Designing a minibinder against an HK97 gp10 family phage protein

Target, an HK97 gp10 family phage protein from Alphaproteobacteria: MSQQLDRLNRRMAAIPVAVRRAVIPALEKGAEEVAAAQRALAPDDPATGAPDLRTSITVTPPGQATPAYSQPGGSLMASELEALVTAGNTNVRYAHLQEYGTKRHAAQPFFWPGFRLARKRAANRIKRAIGKAVREGWTNG

Starting binder, 65 residues: GPVIEELKELYKDLVEYRDSMSKEELFETADAMIEVLERMIRKGKDVEENKELIKKLKEFREEVS

The target site has a nonpolar center formed by A37, A40, L41, P113 and L117. The target's basic R116, K120 and R121 border it, as do loops carrying P43, D44 and Q108. The binder lays two helices across this surface.

Every structure and outcome here is computed by a prediction model, and nothing is measured in a lab. Each trial makes substitutions in the baseline, the best binder so far. Residues belong to the binder unless marked as the target's.

Trial 1. Claim: R39→V makes a better binder than the baseline. Agree or disagree?

Prediction: Disagree; it binds worse. On helix 2, R39 rests against target P43 and hydrogen-bonds to target Q108. Valine is short and cannot form that bond, a plausible cause, though the variant has no reliable modelled placement.

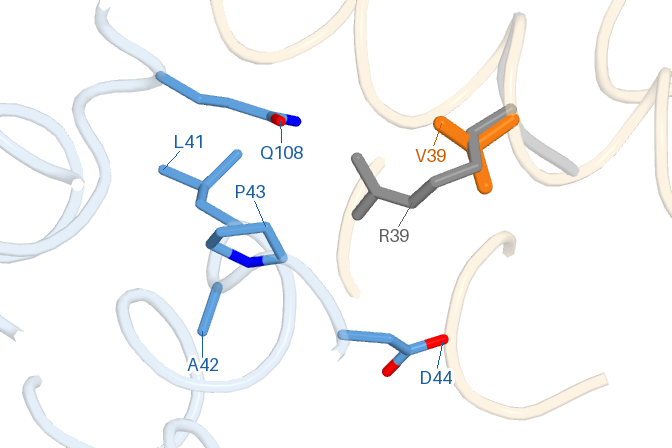
R39→V laid onto the earlier design's pose near target P43 and Q108, with the old side chain gray, the new one orange and target residues blue. Each close-up shows one of several predicted models, with close polar atoms joined by dashes; the text counts only contacts that most of the models share.

Trial 2. Does Y17→F + R39→A make the binder stick better?

Prediction: No, binding is much worse. Phenylalanine lacks the hydroxyl with which Y17, on helix 1, can bond to target N124, and alanine cannot reach target Q108. The complex is too uncertain to interpret, and the two effects cannot be separated.

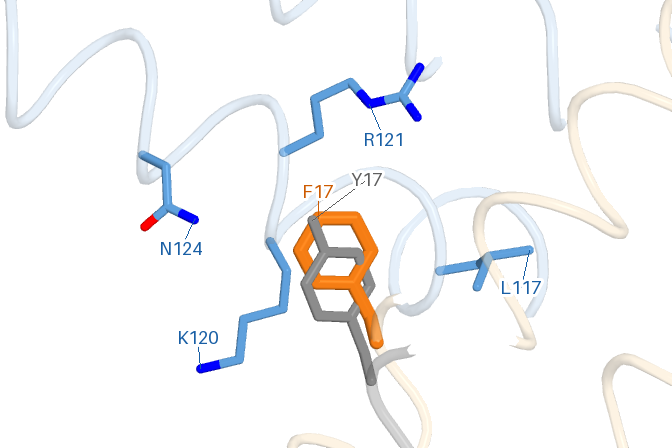
Y17→F beside target K120, R121 and N124.

Trial 3. Is E9→L likely to gain or lose affinity?

Prediction: A large gain is likely. E9, on helix 1, only grazes target R121 despite their opposite charges, whereas leucine packs against it. Arginine has a hydrocarbon stem beneath its charged tip, which may explain why a nonpolar neighbor suits it. E9→L enters the baseline.

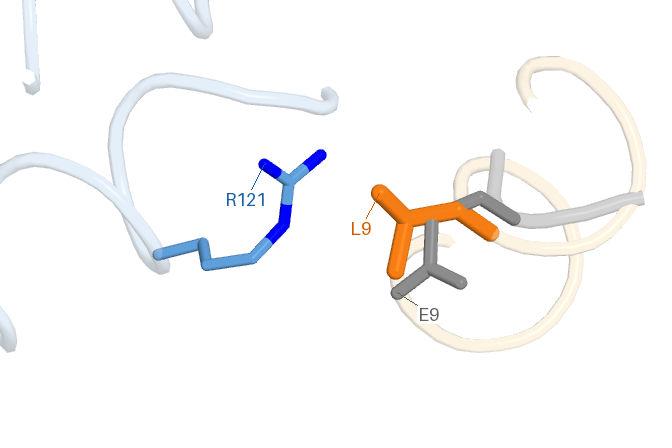
E9→L beside target R121.

Trial 4. Is the E28→I variant expected to bind more strongly?

Prediction: No, it appears to bind more weakly. E28, on helix 2, lies against target P109 and P113 and forms a salt bridge with target R116. Isoleucine keeps only a faint touch on target P113. New contacts from S20 and M21 to target K120 apparently fail to make up the loss.

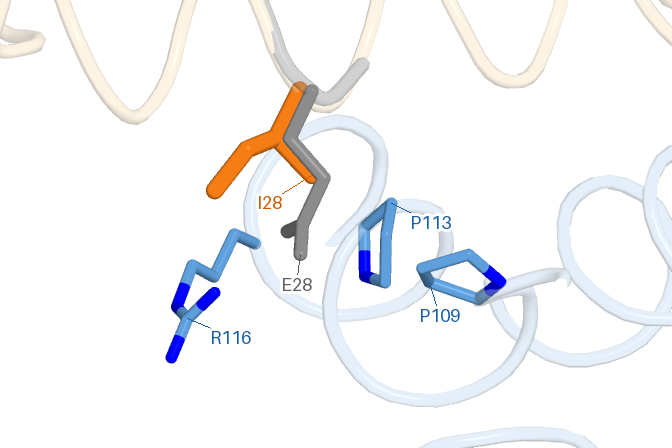
E28→I beside target P109, P113 and R116.

Trial 5. Claim: E25→Y + E28→K improves on the baseline. Agree or disagree?

Prediction: Disagree; it binds far worse. Both helix 2 glutamates contact target R116. The pair of substitutions removes two negative charges and brings a positive one near that arginine. Repulsion is plausible, but there is no dependable structure to check.

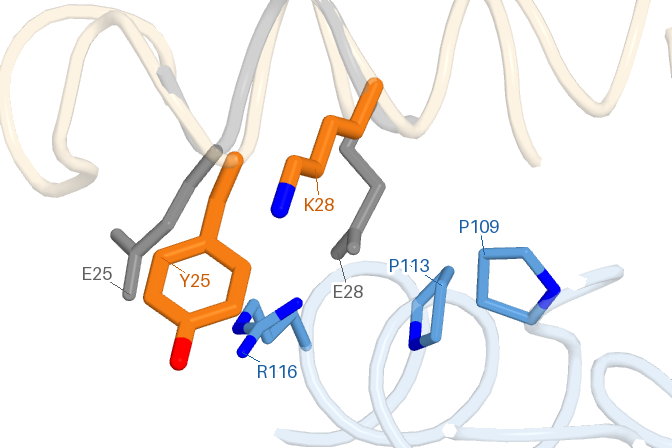
E25→Y + E28→K laid onto the earlier design's pose near target P109, P113 and R116.

Trial 6. Does M33→Y help the binder hold the target?

Prediction: No, it makes binding worse. M33, on helix 2, just brushes target L41 and L117. Tyrosine packs against both and hydrogen-bonds to the backbone of target P113. However, L10 loses target L117 and E25 loses target R116, suggesting that the ring fits at its neighbors' expense.

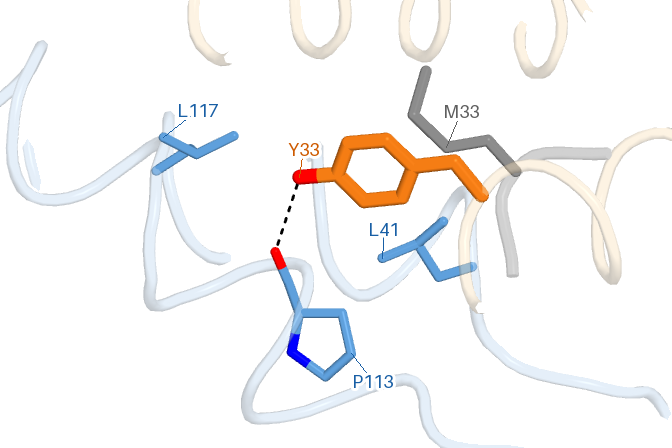
M33→Y among target L41, P113 and L117.

Trial 7. Would E25→W raise or lower affinity?

Prediction: It is likely to lower it sharply. E25 lies against target R116, and the variant cannot be placed with confidence. With E28 left intact, this trial suggests that a bulky, uncharged ring at position 25 is harmful in itself.

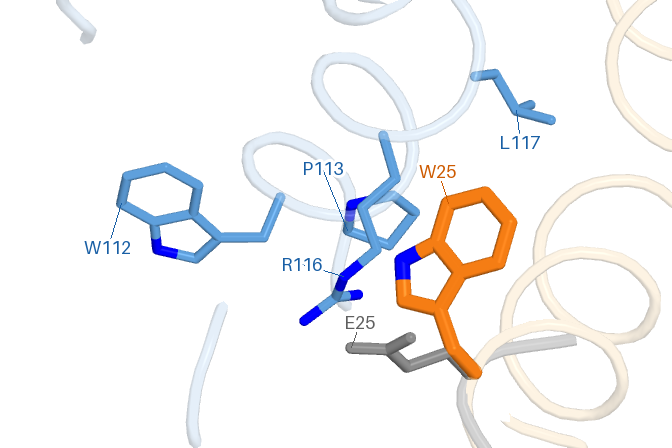
E25→W laid onto the earlier design's pose near target W112, P113, R116 and L117.

Trial 8. Is the M33→S variant predicted to bind more strongly?

Prediction: No, it appears weaker. Serine keeps a marginal contact with target L41 but no longer reaches target L117, and L9 comes away from target R121. Since both tyrosine and serine fare worse, methionine's flexible, nonpolar chain seems the better match for this space.

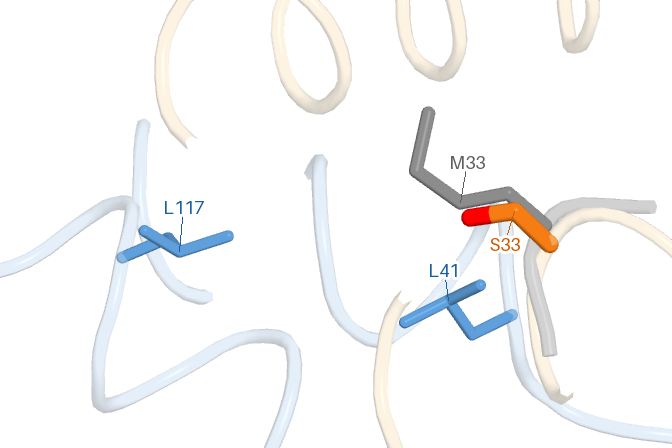
M33→S beside target L41 and L117.

Trial 9. Claim: Y17→F + V36→Q binds better than the baseline. Agree or disagree?

Prediction: Agree, it binds far better. F17 stays against target K120 while giving up the bond to target N124. On helix 2, Q36 keeps valine's contact with target L41 and adds hydrogen bonds to the backbone of target A40 and A42. Those bonds are an attractive explanation, but neither substitution is tested alone. Both enter the baseline.

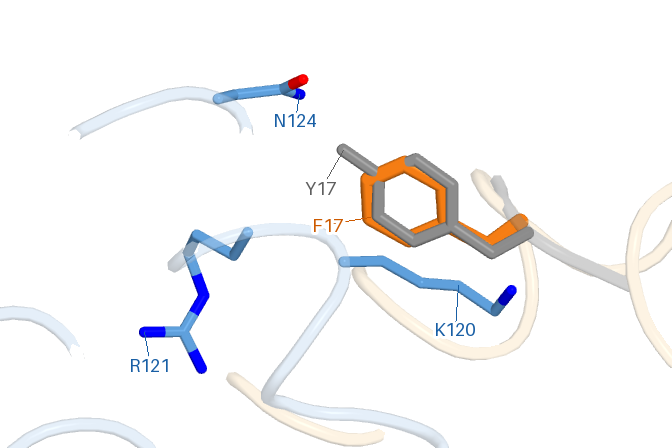
Y17→F beside target K120, R121 and N124.

Trial 10. Does E6→V make the binder stick better?

Prediction: No, binding stays roughly where it was. E6, on helix 1, touches target A36, A37 and A40 and bonds to the backbone of target A37. Valine retains only target A40, so the other contacts seem dispensable here. The baseline keeps E6.

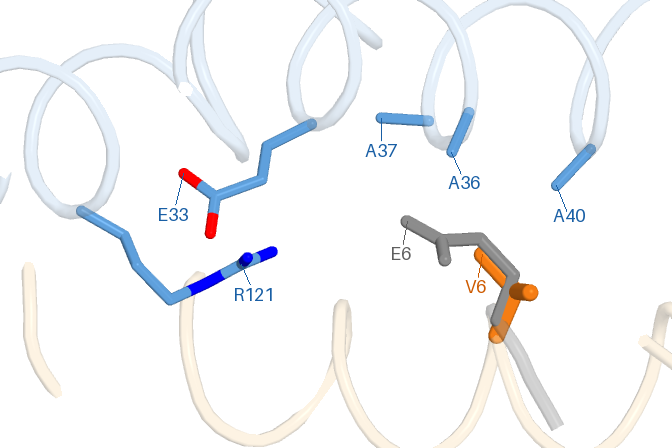
E6→V beside target A36, A37 and A40.

Trial 11. Is E6→V + A32→W likely to gain or lose affinity?

Prediction: A large loss is likely. V6 now touches only target A37. On helix 2, A32 skims target L41 and P109, while tryptophan presses against target L41, F111, P113 and G114, and L7, L10 and E28 each lose a contact. Because E6→V alone is neutral, the tryptophan is implicated, perhaps through crowding.

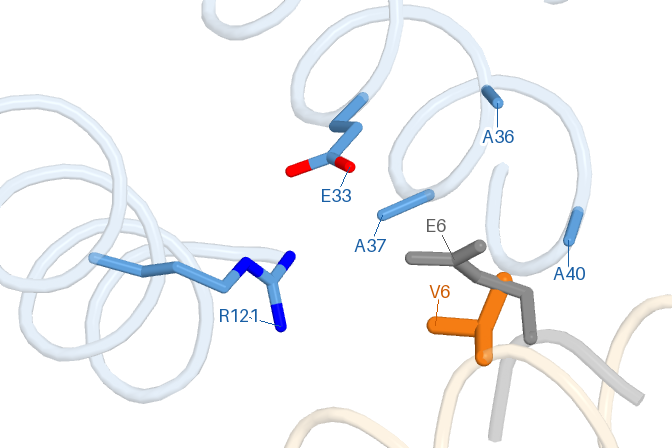
E6→V beside target A36, A37 and A40.

Trial 12. Is the T29→E variant expected to bind more strongly?

Prediction: No, it appears comparable. At this helix 2 position, glutamate preserves threonine's packing against target P113 and L117 and adds a salt bridge to target R116. Meanwhile E28 leaves target P109 and P113, so gain and loss may cancel. The baseline is unchanged.

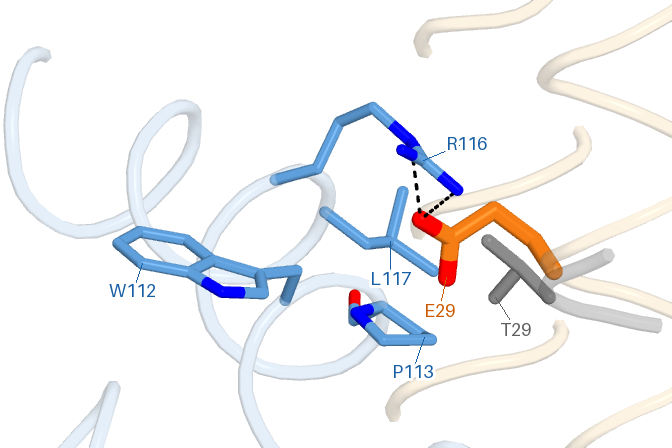
T29→E beside target P113, R116 and L117.

Trial 13. Claim: D13→W + E28→V makes a better binder. Agree or disagree?

Prediction: Disagree; it is about equal. D13, on helix 1, loses its salt bridge to target R121, and E28 loses its bridge to target R116. Tryptophan spreads over target E33, L117, A118 and R121, which may offset valine's sparse contacts. Neither substitution is kept.

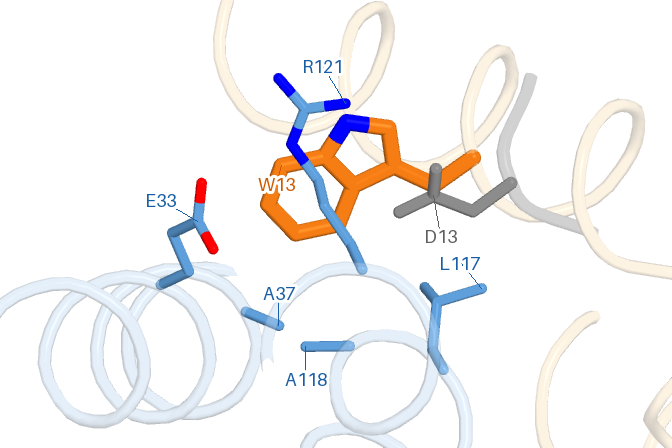
D13→W among target E33, L117, A118 and R121.

Trial 14. Does T29→S help the binder hold the target?

Prediction: Yes, it improves binding. Serine keeps threonine's contact with target L117 and drops the one with target P113. Elsewhere, A32 settles against target L41 and S20 against target K120. Removing a methyl group may let the binder sit closer. T29→S enters the baseline.

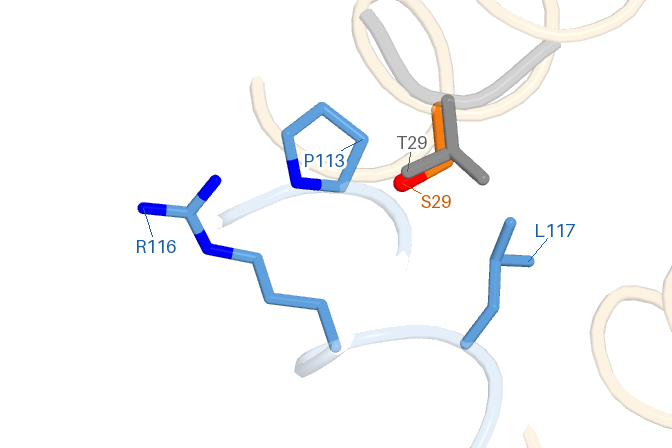
T29→S beside target P113, R116 and L117.

Trial 15. Would E6→D + L10→K raise or lower affinity?

Prediction: It is likely to lower it greatly. On helix 1, L10 covers target A37 and L117, and E6 lies along the target's alanines. No trustworthy arrangement emerges for the variant. Burying lysine's charge in the nonpolar center is a likely problem, though the shorter acid at position 6 may contribute.

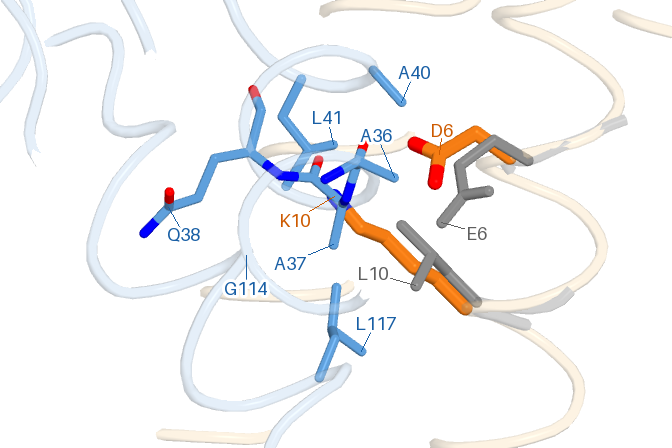
E6→D + L10→K laid onto the earlier design's pose near target A37, A40, L41 and L117.

Trial 16. Is the L7→Y + E28→I variant predicted to bind more strongly?

Prediction: No, it appears much weaker. On helix 1, tyrosine keeps leucine's contact with target A40 and adds a bond to its backbone, but E6 loses target A37 and A40. Isoleucine again forfeits the salt bridge to target R116. That echoes trial 4, although the tyrosine's share is unknown.

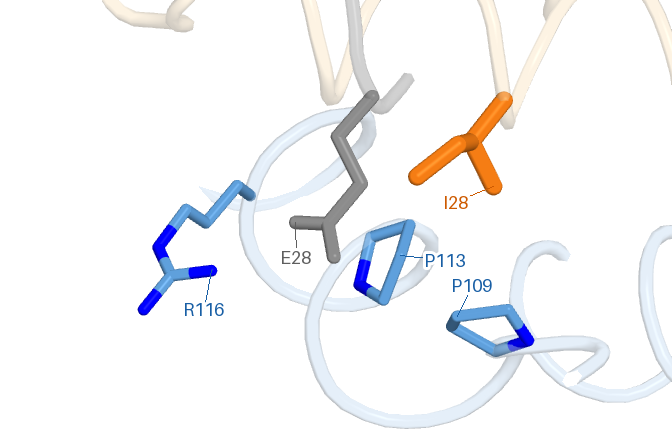
E28→I beside target P109, P113 and R116.

Trial 17. Claim: Q36→N improves on the baseline. Agree or disagree?

Prediction: Disagree; it binds worse. Asparagine carries the same amide on a chain one carbon shorter. It still bonds to the backbone of target A40 but loses the bond to target A42 and the packing against target L41. Reach appears to matter here.

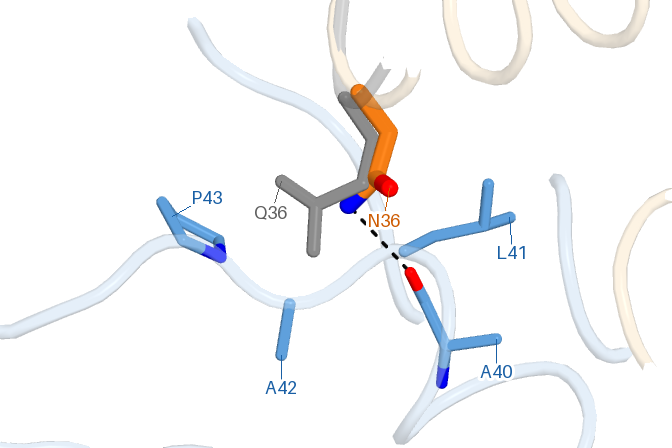
Q36→N beside target A40, L41 and A42.

The best design overall carries E9→L + Y17→F + T29→S + V36→Q. It is predicted to bind far better than the start, with a confidently modelled interface.

Final binder: GPVIEELKLLYKDLVEFRDSMSKEELFESADAMIEQLERMIRKGKDVEENKELIKKLKEFREEVS

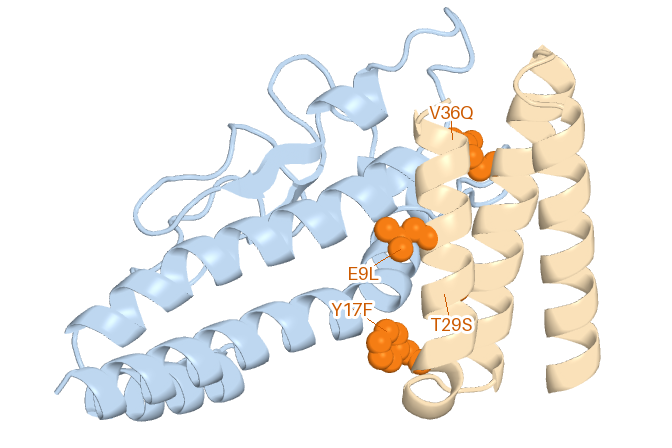
The whole final complex, with the target pale blue, the binder pale orange and side chains that differ from the start as orange spheres.

The predictions favor a binder that covers the target's nonpolar center with L10, L14 and a flexible M33, while keeping S29 and A32 small. Along the basic edge, they favor leucine at position 9 against target R121 and acids at positions 25 and 28 facing target R116, and the best design sets F17 against target K120. Toward the target's loops, they favor long polar side chains: Q36 reaching the backbone of target A40 and A42, and R39 reaching target Q108.

They disfavor large rings at positions 25, 32 and 33, shorter side chains at 33, 36 and 39, and probably a charge at 10. Removing the acid at 28 is tolerated only alongside D13→W. Extra contacts at one position are a poor guide to predicted affinity when neighboring residues lose theirs.